The surface covered by this binder is a mostly nonpolar groove, where aromatic and aliphatic side chains from helices and strands lie side by side, with charged residues around its rim. It belongs to the ABM domain-containing protein from leotiomyceta, a large group of fungi. The binder is a nanobody, which meets the groove mainly through its second complementarity-determining loop, CDR2, with help from CDR1 and CDR3. Every structure and every binding effect described here was computed, and none was measured in an experiment.

Target sequence: MASLHITWHFAPEHVPTFYEALRPLHEKLVQEKECLYFNVYDIMQQPGVVRLVEIWDCDMKWMAEVQSKKDYYAPFFEATKKISLQPQNIEFMKGVGEFRFMRL

Starting nanobody sequence: QVQLQESGGGLVQAGGSLRLSCAASGSTDTILANGWYRQAPGKEREQVAGIALFGIIDYADSVKGRFTISRDNDTVYLQMNSLKPEDTAVYYCAAGHKNRTTDESAFKYWGQGTQVTVSS

Co-folded model of the target and the binder:
């Protein structure tokens, strides 16, 4: 499984613009069968800081060679770059399967 | 470990084009970002371009519209068009394990460099 966090830092008044840019990406990603989880969070202690969490049913090789090359990413990241106070931070994470749980 | 080898440098007249290549070998599955840097004599090394997953691409202002970075499997390219004498430098390719294009400290592996000389 490929899991990632993406964190952005915006002026708080620009967060609605981020959500507008996110909508087309979200519409595409929920159609990808490998996408198991997608959610976006405002960081309550840090107004203007936003975190996206994704979990994918794929390995890192497939993520790097197939999913990340989809053409719908570039417009999104270009749009967020225009309003970001600093470069976004993307962290790939390896799940510790012993502790994995989700109640739906 | 990752090894990087640049190629494609040389002498070219102003207005001309060159295509640099950077072949990566070793444990390349863990490389999430690549960059091109350059250093002219007496100047600090500067980022020219960077590329990461999800189509994240950055260029230095001085090369925007003239240079294009791309990646195909384990090879990274820099297409340099409309070359100017001020583009004369040693060009280095870089690679890192972080999905970040703008932080030189994120790049762990560096090539030996290839000379680009642009004559007027």
């Amino acid at each position: 499984m490929a899991s990632l966090h993406i964190t952005w830092h915006f002026a708080p008044e620009h967060v609605p613009t981020f959500y507008e840019a996110l909508r087309p990406l979200h519409e595409k990603l929920v159609q990808e069968k490998e996408c198991l989880y997608f959610n976006v969070y405002d960081i309550m202690q840090q107004p203007g800081v936003v975190r996206l969490v994704e979990i994918w049913d794929c390995d890192m090789k497939w993520m790097a060679e197939v999913q990340s090359k989809k053409d719908y990413y570039a417009p999104f990241f270009e749009a967020t770059k225009k309003i970001s106070l600093q470069p976004q931070n993307i962290e790939f994470m390896k799940g510790v399967g012993e502790f994995r749980f989700m109640r739906l | 470990q990752v090894q990087l080898q640049e190629s494609g440098g040389g002498l070219v007249q102003a207005g001309g084009s060159l295509r640099l290549s950077c072949a990566a070998s070793g444990s390349t599955d863990t490389i999430l970002a690549n960059g091109w840097y350059r250093q002219a004599p007496g100047k600090e090394r500067e980022q020219v371009a960077g590329i990461a997953l999800f189509g994240i691409i950055d260029y230095a202002d001085s090369v925007k519209g003239r240079f294009t970075i791309s990646r195909d499997n384990d090879t990274v390219y820099l297409q340099m068009n409309s070359l100017k004498p001020e583009d004369t430098a040693v060009y280095y390719c870089a690679a890192g394990h972080k999905n970040r294009t703008t932080d030189e400290s994120a790049f762990k592996y560096w090539g030996q460099g290839t000379q680009v000389t642009v004559s007027s």

Residues are numbered sequentially along each chain, not by an antibody scheme. In the starting model, binder F54 in CDR2 sat deepest, against target L4, M63, S68, Y73, F77, I90 and F92, and its backbone hydrogen-bonded to that of S68. Beside it, L53 covered A64, S68 and F92, and I56 lay on F77. D58, at the end of the loop, formed a salt bridge with K81. L32 in CDR1 rested on F92, while in CDR3 N99 touched I90 and R100 hydrogen-bonded to N89. This design was the first reference.

The first mutant, L53R/D58I, changed two CDR2 positions, and its predicted affinity was far lower. L53 had covered A64, S68 and F92, and D58 had paired with K81; with both replaced, the model could not settle on a binding position. A charged arginine probably suited the nonpolar neighborhood of F92 poorly, but the pair does not show which mutation did the damage. The reference was unchanged.

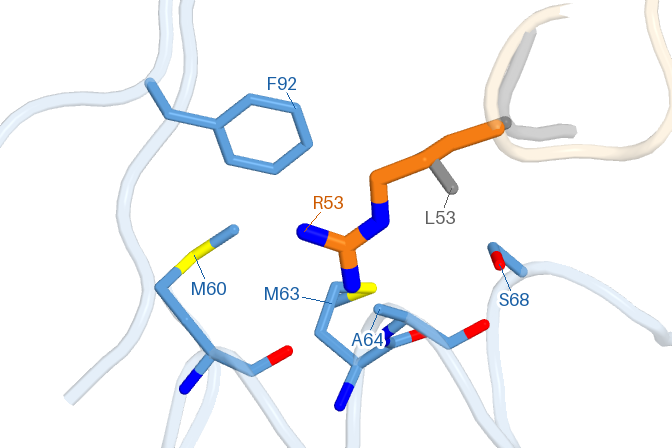
Binder mutation L53R laid onto the earlier design's pose, with the old side chain in gray, the new one in orange and target residues M60, M63, A64, S68 and F92 in blue. Throughout, dashed lines are the polar contacts of just the one model drawn; the text follows the consensus of the predictions, so the two can differ.

L53I/G55Y kept position 53 aliphatic and gave the neighboring glycine a large aromatic side chain. It was strongly disfavored by the calculation. G55 had only grazed S68 and A74, whereas L53 had made real contact, and neither new residue was placed reliably. Isoleucine branches closer to the backbone than leucine does, so it may not have filled the same space. The starting design remained the reference.

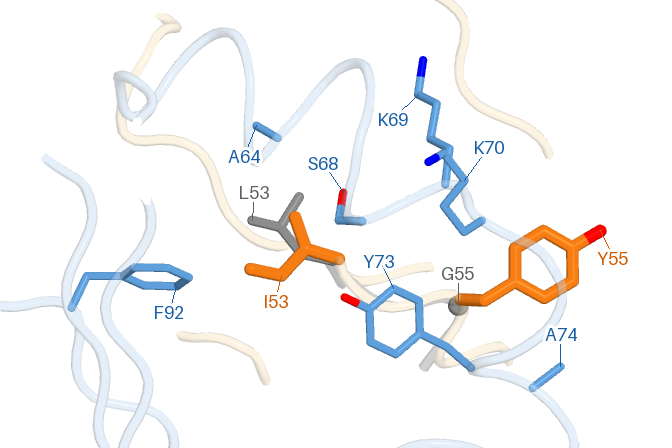
Binder mutations L53I and G55Y beside target residues A64, S68, K69, K70, Y73, A74 and F92.

In F54T/G55H, the central phenylalanine became threonine and the adjacent glycine histidine. The modelled interface deteriorated badly, and the reference stood. F54 had touched seven target residues, and its replacement had no dependable position among them. Threonine is smaller, more polar and not aromatic, which probably left the groove poorly filled, though G55H may have contributed.

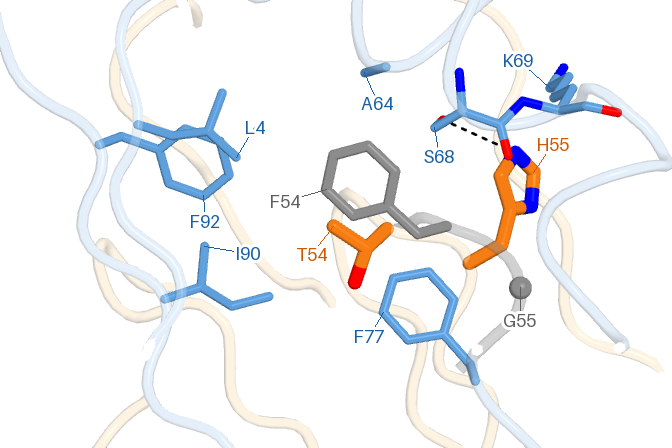
Binder mutations F54T and G55H beside target residues L4, A64, S68, K69, F77, I90 and F92.

F54M/I57E tested a nonpolar but non-aromatic side chain at the same central position, together with an acid at position 57, where isoleucine had brushed E78 and K81. The result was a large predicted loss, and the reference was kept. The model again gave no trustworthy placement. Methionine lacks the flat ring that phenylalanine set among Y73, F77 and F92, a likely handicap, but the effect of I57E cannot be separated from it.

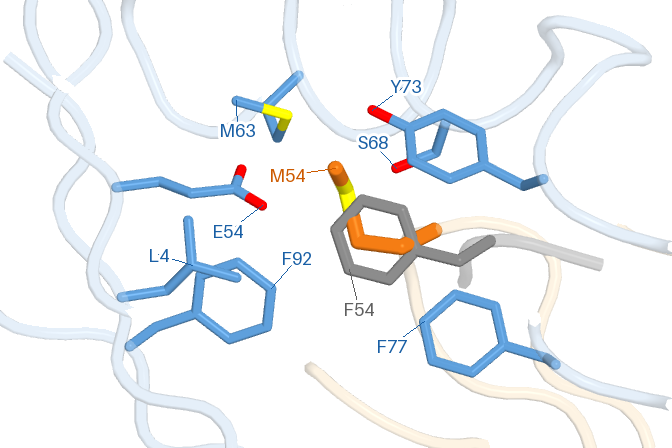
Binder mutation F54M beside target residues L4, E54, M63, S68, Y73, F77 and F92.

L53P/G55S also fell far below the reference in predicted affinity, so it was set aside. The leucine contacts with A64, S68 and F92 could not be confidently replaced, nor could the light touch of G55 on S68 and A74. Proline restricts the backbone and may have disturbed the shape of CDR2, although the serine was never tested apart from it.

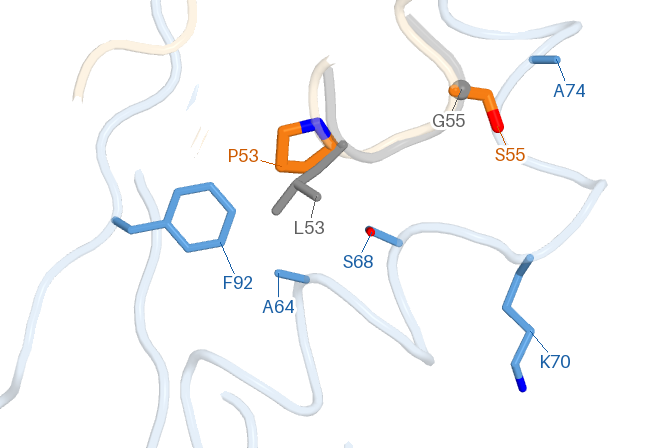
Binder mutations L53P and G55S beside target residues A64, S68, K70, A74 and F92.

D58P was a single mutation at the end of CDR2, and the calculation disfavored it heavily. D58 had formed a salt bridge with K81, which proline cannot do, and the binding position became uncertain. The rigid proline ring probably strained the loop. The reference did not change.

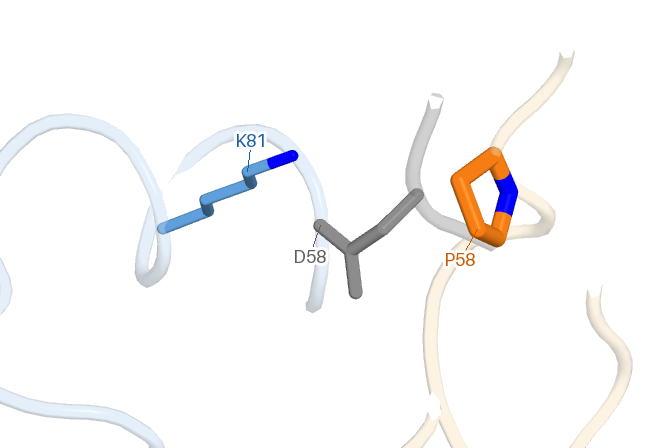
Binder mutation D58P beside target residue K81.

D58E kept the negative charge at that position but lengthened the side chain. Predicted affinity was essentially unchanged, and the reference kept its aspartate. Glutamate formed the same salt bridge with K81, so the extra length was apparently tolerated.

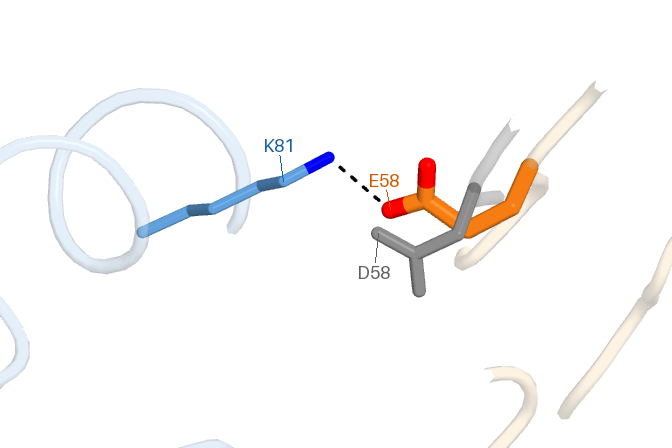
Binder mutation D58E beside target residue K81.

F54S/R100S placed serine in both CDR2 and CDR3, and a large predicted loss followed. F54 had filled the groove and R100 had hydrogen-bonded to N89; neither serine had a well-defined place at the interface. Serine is too small and polar to stand in for phenylalanine, which is the likelier cause, but R100S was not isolated here. The starting design was still the reference.

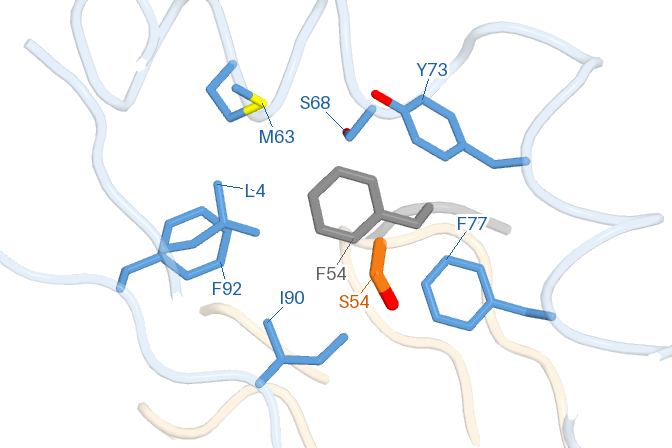
Binder mutation F54S laid onto the earlier design's pose, beside target residues L4, M63, S68, Y73, F77, I90 and F92.

R100D replaced the CDR3 arginine with a shorter, oppositely charged residue. The calculation favored it, and it became the new reference. The hydrogen bond to N89 was gone, and D100 lay against P87 instead. In the framework, the backbones of R71 and N73 now hydrogen-bonded to K69 and E65, while D72 came near E65, a pairing of like charges. The new framework hydrogen bonds may have outweighed the one that was lost.

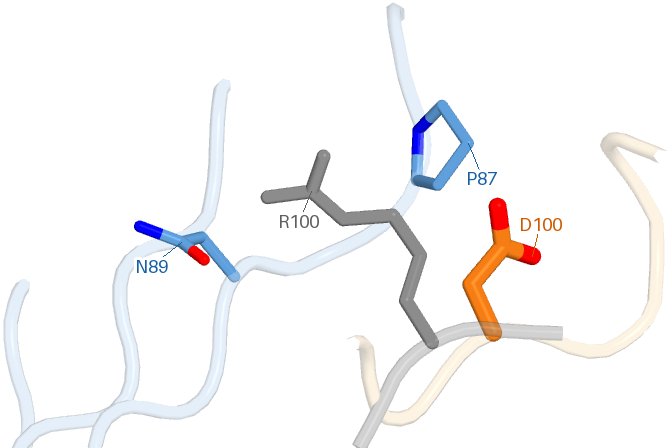
Binder mutation R100D beside target residues P87 and N89.

L32F/A106L was built on R100D, with one mutation in CDR1 and one in CDR3. The modelled interface improved, and both mutations were carried forward. L32 had rested on F92 alone; F32 reached M60 as well. Position 106 had no steady target contact before or after. Elsewhere, K98 gained a hydrogen bond to N89 and N99 now touched F92, while L53 lost its contact with S68. The larger aromatic ring at position 32 probably helped, but A106L cannot be ruled out as a contributor.

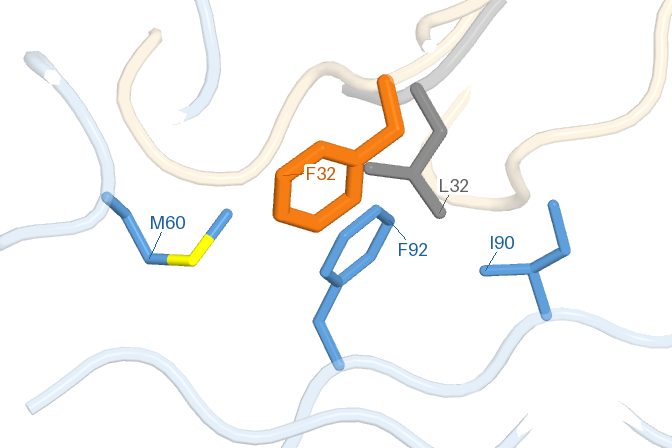
Binder mutation L32F beside target residues M60, I90 and F92.

G55D/I57V returned to CDR2, and its predicted affinity was lower than that of the reference, which was retained. D55 packed against A74, where glycine had only grazed it and S68, and position 57 had no steady contact with either residue. In the framework, N73 lost its backbone hydrogen bond and its packing on E65, and D72 moved away from that residue. The lost hydrogen bond may explain the decline, but the two mutations were not separated.

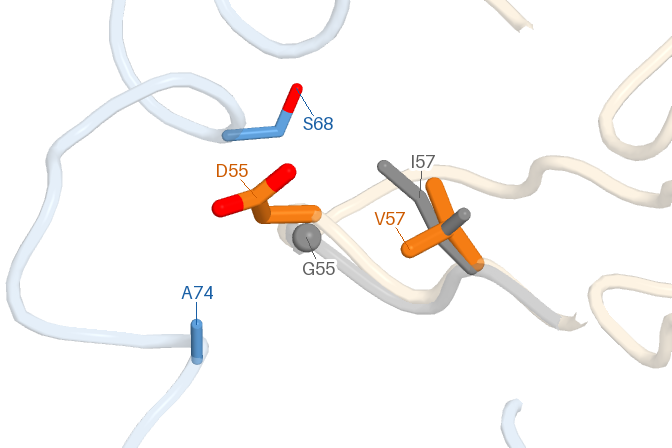
Binder mutations G55D and I57V beside target residues S68 and A74.

F54Y, a single mutation, added only a hydroxyl group to the central ring. The calculation disfavored it, though it did not collapse the interface. Y54 kept the backbone hydrogen bond with S68 and every side-chain neighbor of F54 except I90. The polar hydroxyl was probably unwelcome in such a nonpolar groove. Phenylalanine stayed in the reference.

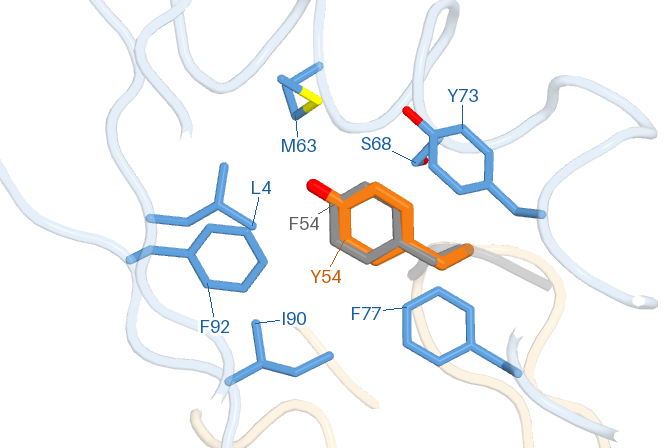
Binder mutation F54Y beside target residues L4, M63, S68, Y73, F77, I90 and F92.

N99D, in CDR3, exchanged an amide for an acid of nearly the same size and brought a large predicted loss. N99 had touched both I90 and F92, whereas D99 touched only I90. With size almost constant, the likely problem was a negative charge beside nonpolar residues. The reference kept its asparagine.

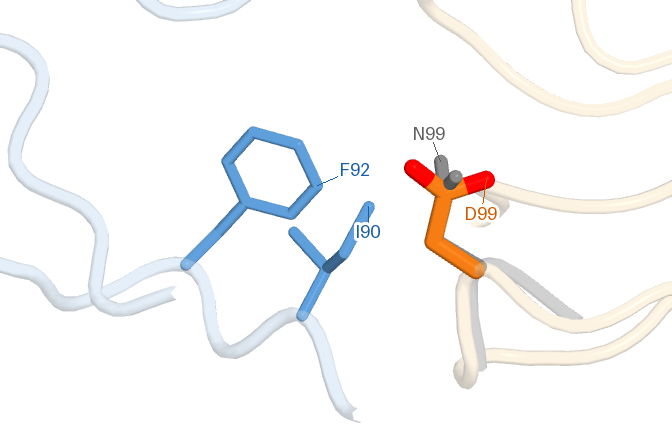
Binder mutation N99D beside target residues I90 and F92.

N34T/H97T altered one residue in CDR1 and one in CDR3. Predicted affinity was about the same, and the reference was not replaced. Neither position had a steady target contact before or after, which fits the small effect. The side chain of R71 did gain a hydrogen bond to the backbone of A64 and a salt bridge with E65, but it also came near the like-charged K69.

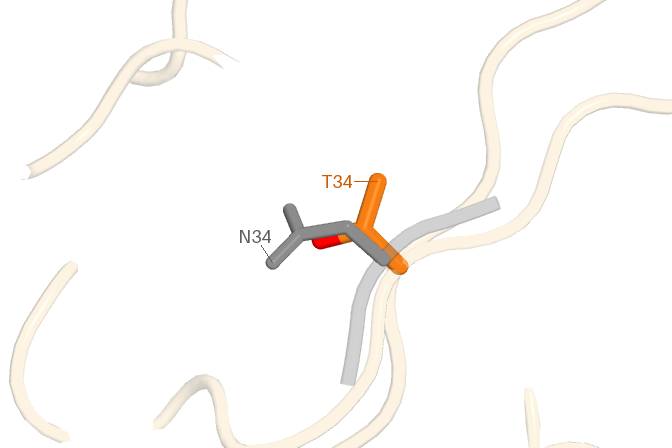
Binder mutation N34T, with no target residue close enough to be drawn.

G55R/I57E brought two charged residues into CDR2. It gave a predicted gain and became the reference, now carrying L32F, G55R, I57E, R100D and A106L. In place of a glycine that merely grazed the target, R55 packed on K69, Y73 and A74, and its backbone hydrogen-bonded to that of S68. E57, like I57 before it, had no steady contact. The long arginine side chain probably supplied useful coverage, but the gain belongs to the pair.

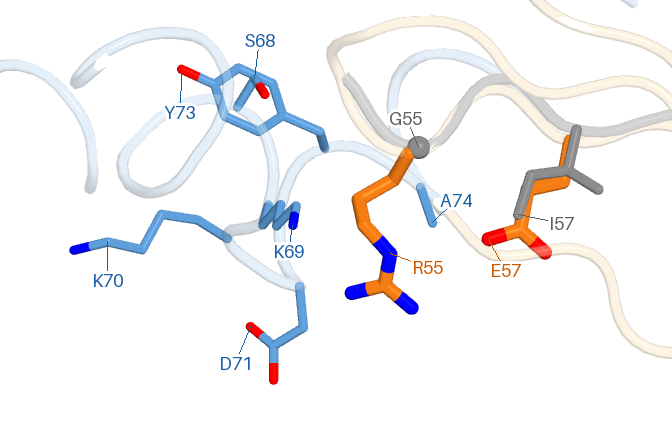
Binder mutations G55R and I57E beside target residues S68, K69, K70, D71, Y73 and A74.

D58Q removed the charge from position 58 while keeping a polar side chain. The calculation found no meaningful difference, so D58 was kept. The salt bridge with K81 gave way to a glancing touch, which suggests that the bridge, exposed at the rim, contributed little.

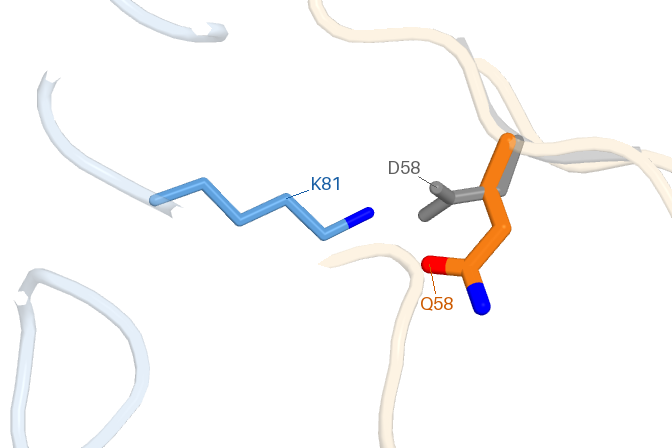
Binder mutation D58Q beside target residue K81.

T102I put a nonpolar side chain into CDR3, and the modelled interface deteriorated. T102 had only skimmed P87, and I102 did the same. The contacts therefore do not explain the loss, and the reference kept its threonine.

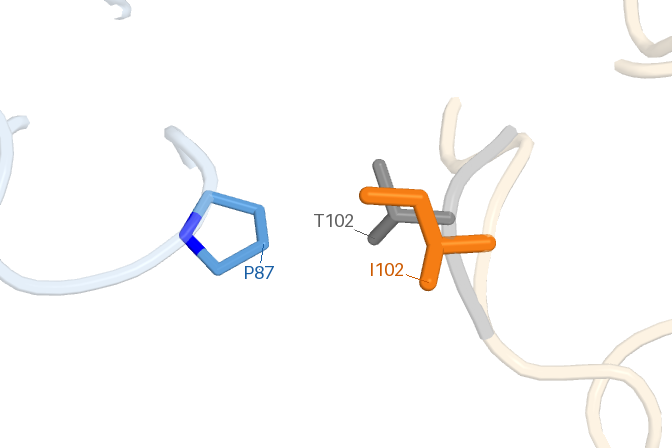
Binder mutation T102I beside target residue P87.

L53G/R55L changed two neighbors in CDR2, and predicted affinity dropped sharply. L53 had covered A64 and F92, and R55 had packed on K69, Y73 and A74 besides its backbone bond to S68. Neither replacement was positioned with any certainty. Glycine has no side chain with which to cover F92, a probable weakness, but R55L may share the blame. The reference was again unchanged.

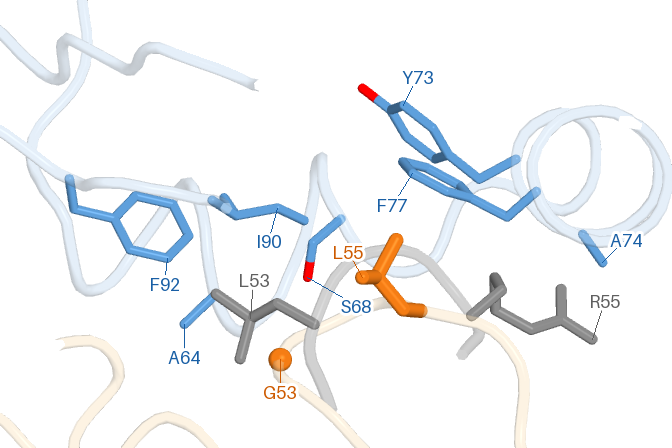
Binder mutations L53G and R55L laid onto the earlier design's pose, beside target residues A64, S68, Y73, A74, F77, I90 and F92.

The best design overall was therefore the G55R/I57E mutant, with all five accumulated mutations. Its predicted affinity was far higher than that of the starting nanobody, and its modelled interface was confidently placed.

Best nanobody sequence: QVQLQESGGGLVQAGGSLRLSCAASGSTDTIFANGWYRQAPGKEREQVAGIALFRIEDYADSVKGRFTISRDNDTVYLQMNSLKPEDTAVYYCAAGHKNDTTDESLFKYWGQGTQVTVSS

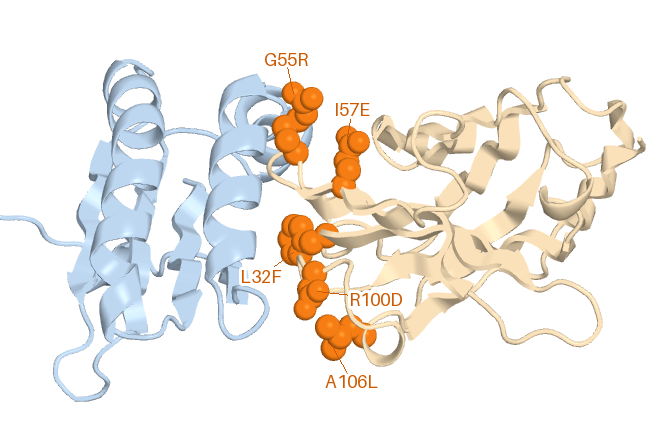
The whole complex, with the target in pale blue, the binder in pale orange and the side chains that differ from the starting design shown as orange spheres.

The predictions favor a binder that fills this target's groove with nonpolar side chains and keeps charge at the rim. Position 54 carries the center and calls for phenylalanine: tyrosine alone was worse, and threonine, methionine and serine all appeared in mutants that failed badly. Leucine is the safest choice at 53, since arginine, isoleucine, proline and glycine each came with a large loss, though always beside a second mutation. Phenylalanine at 32 looks useful for covering M60 and F92, with the reservation that it arrived with A106L. Position 99 should stay neutral, because aspartate alone was very costly there.

Around the rim, arginine at 55 is favored together with glutamate at 57, while the other changes tried at 55 came in losing pairs. Aspartate at 100 was favored on its own. Position 58 accepts aspartate, glutamate or glutamine about equally, so its salt bridge with K81 seems dispensable, but proline should be avoided. Threonine at 102 is best left alone, even though its contacts do not show why.